Design review: an antibody Fv against a DUF1292 protein

The target is a DUF1292 domain-containing protein from Peptoniphilaceae, and the sequence used here may be one domain of it: MQRQLFYDEDGNAVEFIVKAKFSINEIDYVAMVPVDDIEPLVYILKIDLDDNGNEILLGIDDDELEEAIEVYEELIKDKLQ

Its binding site spans an acid-rich helix, hydrophobic residues on nearby strands, and the adjoining loops.

The starting binder is an Fv with these heavy and light variable domains: VH: EVQLVESGGGLVQPGRSLRLSCAASGFTFSDYRMNWVRQAPGKGLEWVSGINKDGTRTSYADSVQGRFTISRDNGKNSLYLQMNSLRAEDTALYFCAKKEHTILYTGGLDVWGQGTMVTVSS VL: QSELTQPRSVSGSPGQSVTISCTGSSSFQPLFLSFHWYQQHPGKAPKLLISGNNNRQSGVPDRFSGSKSGNTASLTISGLQAEDEADYYCQSRNYKKKARVFGTGTDVTVL

Modelled complex:
Amino acid sequence: MQRQLFYDEDGNAVEFIVKAKFSINEIDYVAMVPVDDIEPLVYILKIDLDDNGNEILLGIDDDELEEAIEVYEELIKDKLQ
Amino acid sequence: EVQLVESGGGLVQPGRSLRLSCAASGFTFSDYRMNWVRQAPGKGLEWVSGINKDGTRTSYADSVQGRFTISRDNGKNSLYLQMNSLRAEDTALYFCAKKEHTILYTGGLDVWGQGTMVTVSS
Amino acid sequence: QSELTQPRSVSGSPGQSVTISCTGSSSFQPLFLSFHWYQQHPGKAPKLLISGNNNRQSGVPDRFSGSKSGNTASLTISGLQAEDEADYYCQSRNYKKKARVFGTGTDVTVL
Repeated sequence: MQRQLFYDEDGNAVEFIVKAKFSINEIDYVAMVPVDDIEPLVYILKIDLDDNGNEILLGIDDDELEEAIEVYEELIKDKLQ
Repeated sequence: EVQLVESGGGLVQPGRSLRLSCAASGFTFSDYRMNWVRQAPGKGLEWVSGINKDGTRTSYADSVQGRFTISRDNGKNSLYLQMNSLRAEDTALYFCAKKEHTILYTGGLDVWGQGTMVTVSS
Repeated sequence: QSELTQPRSVSGSPGQSVTISCTGSSSFQPLFLSFHWYQQHPGKAPKLLISGNNNRQSGVPDRFSGSKSGNTASLTISGLQAEDEADYYCQSRNYKKKARVFGTGTDVTVL
């Protein structure tokens, strides 16, 4: 199970479990949930590259998130069969 | 200092049009999603419309779909709302609002103007 | 008819805690819901207090806190002060309707 580390606004480390990776029009996304959260939200971020070619995670805007949610829900629906 | 200033409100008759403007300063306007939110006198807040940072994607509340058009001019740091076929129920204080940048969630509206009043009355 | 329902009013004495609920209709998707909270004093523009359910904005006193369970968000004001007397709105996004939605609003009175 893939894990991803993030830091909040106060500098506290928050660990996430990767639930899915997918692409929309050649843009890559990751869906993830916080480890040990009682009622975890699913967070969807865009995967991009920094100036050095390393993978980074970026926030996405309202309309991009709407599209990503639709794709994610179809992926999870298929897995629940 | 980050600032949004609305203008263009006024008294108009039903069926007429108005164009609202919002002048932005103190931040890189072209980096941010912008919104219009309205508040009828004595009532709550109602989201009206939103536009992404380059103006290629727009969205509208059902109550205004087809009558209102949001636009932006990033060269002038300005947001606009073209309001056509105005109705009495469009009477409200209209706010311009900036969406915050966040990483893990869709952000809230962190900077607001003081609003411009639109009154639609015979 | 409102998609985000709040109590019409809540009151408390100085120093008490009050909690404002915000409940989404069945059309919301709880796994993706983030709620924001705004304070509005009479004649003023709204001010963002909390975003992403529990993230206080810079300059907001830590007596304001937010939480979420399922379709319901809560704003708690601990140690109520006179200046907290205002209208409070929650906000979220209805992804199926592709719209931002404000709650019905709550009038907080300090006794």

Binder residues carry the prefix H: or L: for the heavy or light chain, and residues without a prefix belong to the target. Numbering is sequential along each chain and follows no antibody scheme. Nothing here is measured; every structure and outcome is a prediction. Each design is compared with the current lead, initially the starting Fv.

The first design makes the swap L:Phe32Ile in CDR-L1, where the phenylalanine rests against the target's Val42, Ile44, Ile69 and Tyr72. Predicted affinity is diminished versus the current lead. The variant cannot be placed reliably on the target, so its contacts are unknown. A smaller, branched side chain probably cannot span this hydrophobic patch between strand and helix as the ring does.

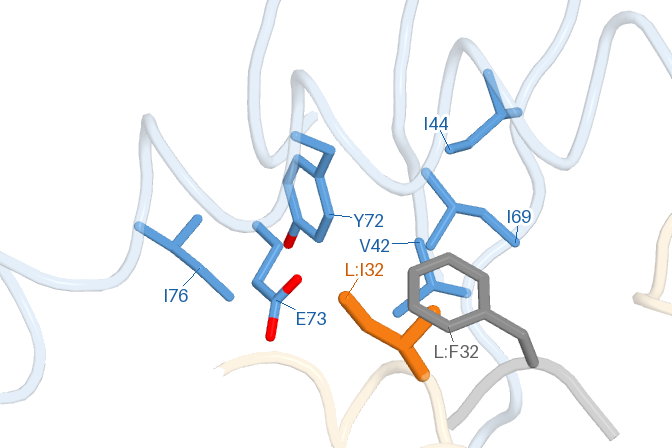
L:Phe32Ile is shown with the old side chain in gray, the new one in orange, and target residues including Val42, Ile44, Ile69 and Tyr72 in blue. The close-ups each come from a single predicted structure, whose polar contacts are dashed; the text goes by what most predictions agree on, which may be fewer bonds.

L:Asn53Phe changes a CDR-L2 residue that only grazes Leu41. If this swap is made, binding is likely to be poorer. No dependable model of the complex emerges, and the slight original contact does not explain the loss. A nearby leucine seems insufficient reason to put a large aromatic group here.

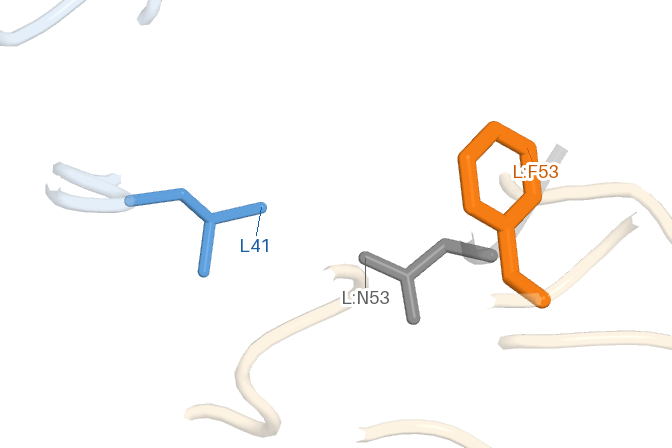
L:Asn53Phe is shown beside the target's Leu41.

In CDR-H3, H:Ile103Ser replaces an isoleucine that lies against the strand residue Phe6. Introducing it lowers the binder's predicted affinity. The serine's position in the complex is uncertain, but a small polar side chain presumably gives up the nonpolar cover that isoleucine offers the Phe6 ring.

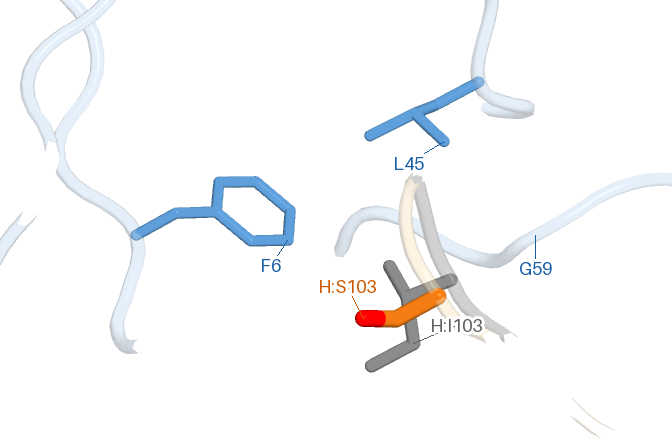
H:Ile103Ser is laid onto the earlier design's pose, with the target's Phe6, Leu45 and Gly59.

L:Phe32Leu returns to the ring that meets Val42, Ile44, Ile69 and Tyr72. The binder is now expected to bind less readily, and no clear binding geometry results. Leucine, like isoleucine, is hydrophobic, so the two designs together suggest that the ring's size and flat shape also matter.

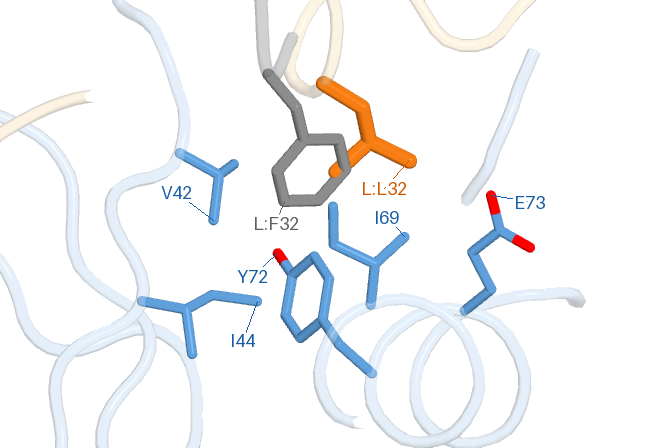
L:Phe32Leu is shown among the target's Val42, Ile44, Ile69, Tyr72 and Glu73.

One position along, L:Leu33Val shortens a residue in only marginal contact with Leu41. With this swap, the binder is predicted to grip the target worse. Its placement is uncertain, and target contacts do not account for the result. The leucine may help support the shape of CDR-L1.

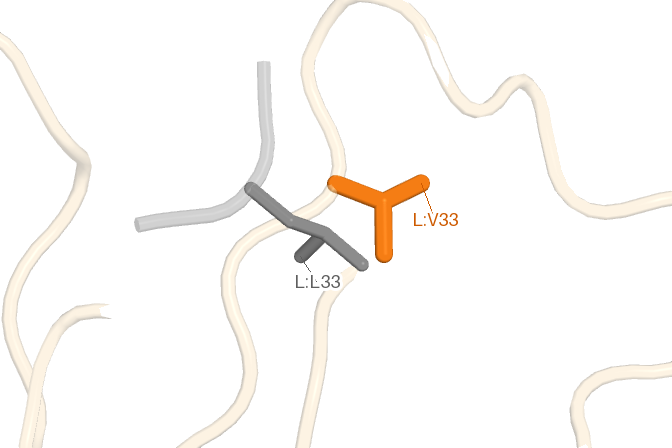
L:Leu33Val is shown with no target residue close enough to be drawn.

L:Lys98Arg alters a CDR-L3 lysine that lies along Glu66 on the helix. In the prediction, this design underperforms the current lead, and it yields no trustworthy set of contacts. Since the positive charge is retained, the cause may be a poorer fit of arginine's broad guanidinium group.

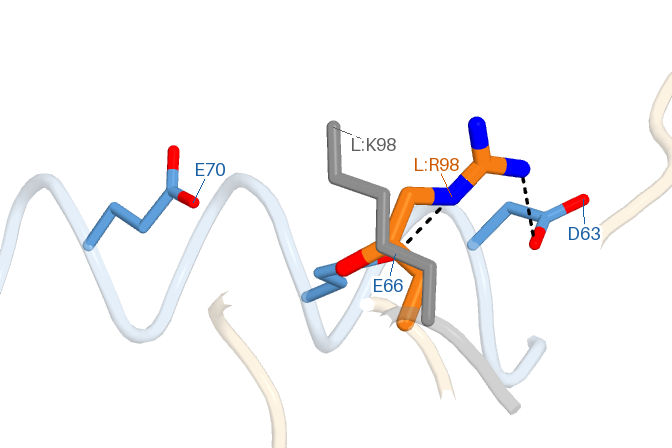
L:Lys98Arg is shown with the target's Asp63, Glu66 and Glu70.

H:Thr106Phe changes a CDR-H3 threonine that brushes Asp62 and Leu65. Computed affinity is reduced relative to the current lead. The bound arrangement is unresolved, though a plausible reading is that a phenyl ring is too bulky so close to the start of the helix.

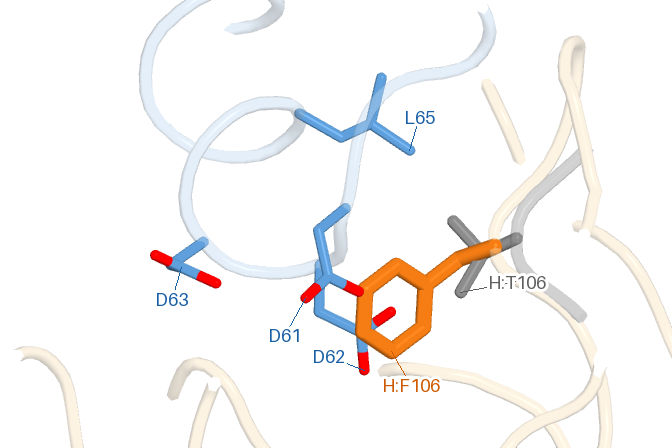
H:Thr106Phe is laid onto the earlier design's pose, near the target's Asp61, Asp62, Asp63 and Leu65.

H:Arg33Gly replaces a CDR-H1 arginine that sits against Asp61 and Asp62 and forms salt bridges with Asp61 and Asp63. If it is made, binding is likely to be weaker. The variant has no reliable placement. Glycine offers this acidic cluster neither charge nor reach, which probably explains the drop.

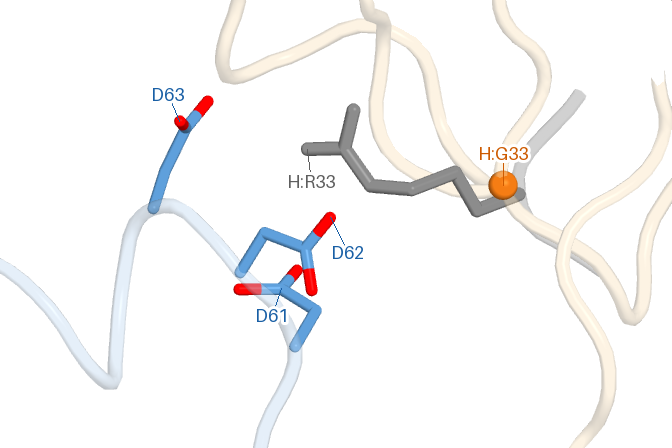
H:Arg33Gly is shown facing the target's Asp61, Asp62 and Asp63.

L:Gln29Asn shortens a CDR-L1 amide that hydrogen-bonds to Glu73. Introducing it raises predicted affinity, and this design becomes the current lead. Asparagine keeps the bond to Glu73, while elsewhere H:Thr106 settles against Leu65. The shorter side chain may make the same bond with less loss of flexibility, or let the Fv sit slightly differently on the helix.

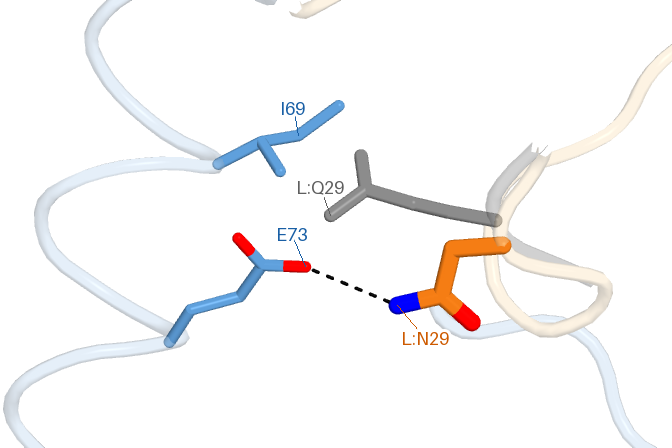
L:Gln29Asn is shown with the target's Ile69 and Glu73.

On that background, H:Arg33Gln puts a neutral amide in place of the arginine that pairs with Asp61 and Asp63. The binder is now predicted to bind less readily. Glutamine still touches Asp62, but the arginine's salt bridges are gone, as is the packing of H:Thr106 against Leu65. H:Lys53 picks up a salt bridge to Asp61 and H:Lys99 comes against Asp62, apparently without compensating. Polarity alone seems a poor substitute for charge here.

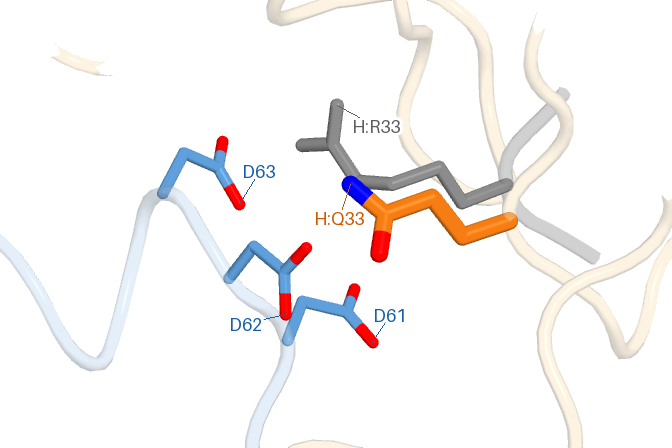
H:Arg33Gln is shown beside the target's Asp61, Asp62 and Asp63.

H:Arg33Ile exchanges the same aspartate-binding arginine for a branched hydrocarbon. With it, the binder is expected to grip the target far worse, and no credible bound structure is obtained. Glycine, glutamine and isoleucine all remove the charge; isoleucine may add a further penalty by crowding carboxylates that it cannot hydrogen-bond to.

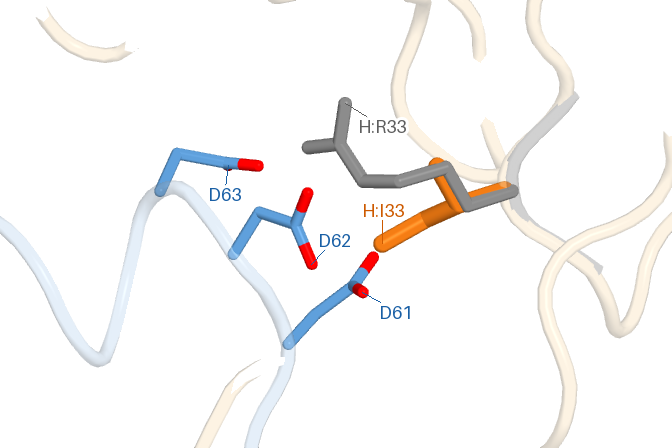
H:Arg33Ile is laid onto the earlier design's pose, with the target's Asp61, Asp62 and Asp63.

L:Ser34Ile enlarges a CDR-L1 residue that scarcely reaches Leu41. This design is predicted to outperform the current lead, and the swap is carried forward with L:Gln29Asn. Isoleucine now presses against Leu41, and the added hydrophobic contact with that target loop is the likely source of the gain.

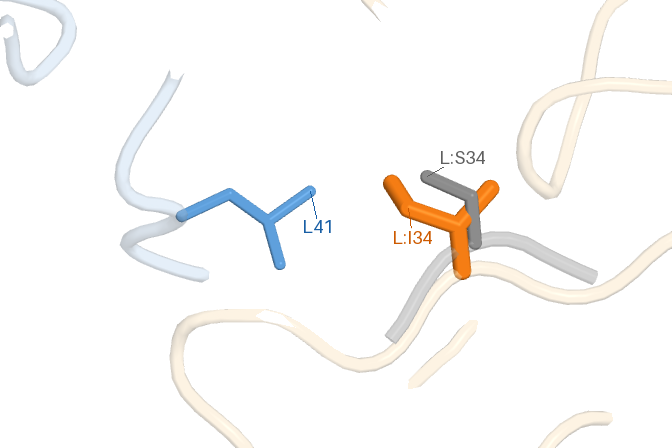
L:Ser34Ile is shown next to the target's Leu41.

H:Tyr105Asn replaces a CDR-H3 tyrosine that has no consistent contact with the target. Modelled affinity is improved, and the swap joins the current lead. Asparagine hydrogen-bonds to the Ile60 backbone and to Asp62, and touches Leu65. The surrounding charges rearrange: H:Arg33 adds a salt bridge to Asp62 and stops packing against Asp61, H:Lys99 moves its salt bridge from Asp61 to Asp62 and rests against it, and H:Arg57 loses its salt bridge to Asp63. A compact amide probably fits where tyrosine cannot, supplying hydrogen bonds at the junction of loop and helix.

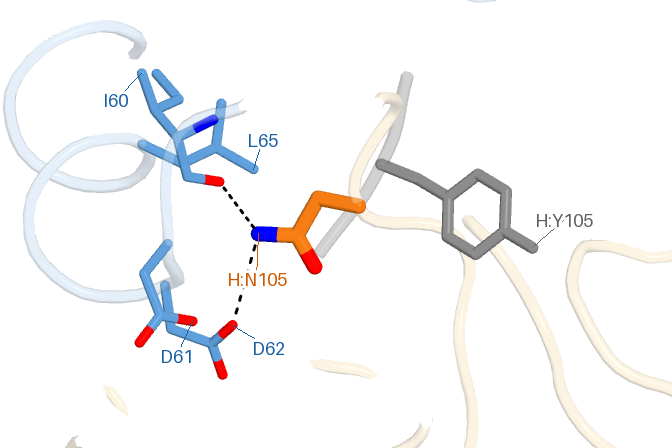
H:Tyr105Asn is shown with the target's Ile60, Asp61, Asp62 and Leu65.

H:Lys99His changes the CDR-H3 lysine that now touches and pairs with Asp62. If this swap is made, binding is likely to be much poorer. Histidine makes no lasting target contact. H:Arg33 also loses its packing against Asp62 and its salt bridge to Asp63, and H:Asn105 loses its bond to Ile60, although H:Thr106 gains contact with Tyr43. Shorter and mostly uncharged, histidine seems unable to sustain the wider polar network.

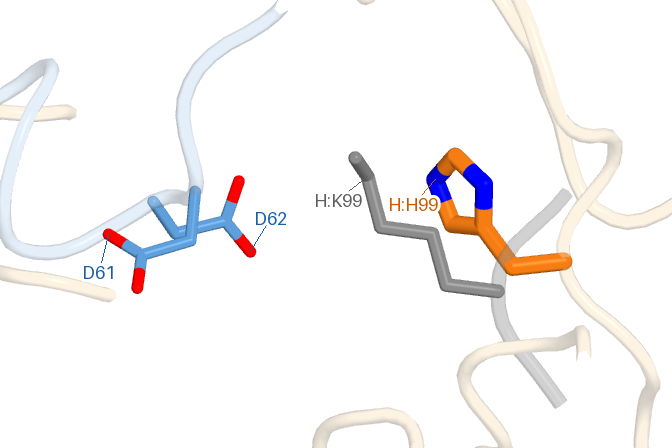
H:Lys99His is shown near the target's Asp61 and Asp62.

L:Phe32Ser puts a small hydroxyl side chain in place of the ring covering Val42, Ile44, Ile69 and Tyr72. Introducing it sharply lowers predicted affinity. Serine only skims Leu41 and Ile69, and the framework residue L:Lys68 loses a salt bridge to Glu39. The loss is larger than with isoleucine or leucine, probably because serine gives up hydrophobicity as well as the ring's shape.

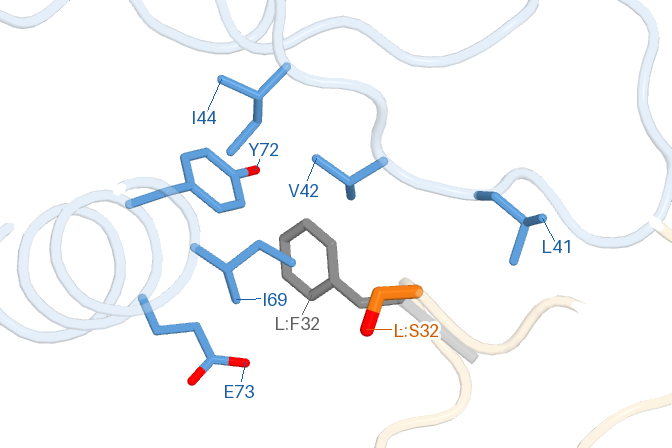
L:Phe32Ser is shown with target residues including Leu41, Val42, Ile44, Ile69 and Tyr72.

The best design overall combines L:Gln29Asn, L:Ser34Ile and H:Tyr105Asn, and is predicted to bind far better than the starting Fv, with a confidently modelled interface. Its sequence is: VH: EVQLVESGGGLVQPGRSLRLSCAASGFTFSDYRMNWVRQAPGKGLEWVSGINKDGTRTSYADSVQGRFTISRDNGKNSLYLQMNSLRAEDTALYFCAKKEHTILNTGGLDVWGQGTMVTVSS VL: QSELTQPRSVSGSPGQSVTISCTGSSSFNPLFLIFHWYQQHPGKAPKLLISGNNNRQSGVPDRFSGSKSGNTASLTISGLQAEDEADYYCQSRNYKKKARVFGTGTDVTVL

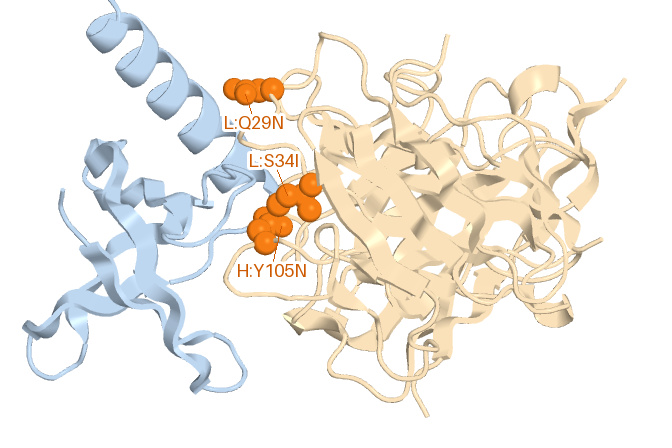
The whole final complex is shown with the target in pale blue, the binder in pale orange, and the side chains changed by L:Gln29Asn, L:Ser34Ile and H:Tyr105Asn as orange spheres.

Against this target, the predictions favor long, positively charged side chains around Asp61, Asp62 and Asp63. H:Arg33 and H:Lys99 fill that role, with a small hydrogen-bonding amide, H:Asn105, beside them. L:Arg93 and L:Arg100 also pair with Asp62, though no design tests them.

On the hydrophobic surfaces, the predictions favor the aromatic L:Phe32 between strand and helix, the aliphatic H:Ile103 on Phe6, and L:Ile34 near Leu41, although that last contact is not a steady feature of the final model. The short amide of L:Asn29 is preferred opposite Glu73. Untested supporting contacts include H:Leu104 on the strands, L:Tyr95 on the helix, and a backbone hydrogen bond between L:Leu31 and Val42.

The predictions argue against neutralizing H:Arg33 or H:Lys99, shrinking L:Phe32 or H:Ile103, and putting phenylalanine in place of L:Asn53 or H:Thr106. Even the conservative swaps L:Leu33Val and L:Lys98Arg are expected to cost affinity, so side-chain shape appears to matter alongside charge and hydrophobicity.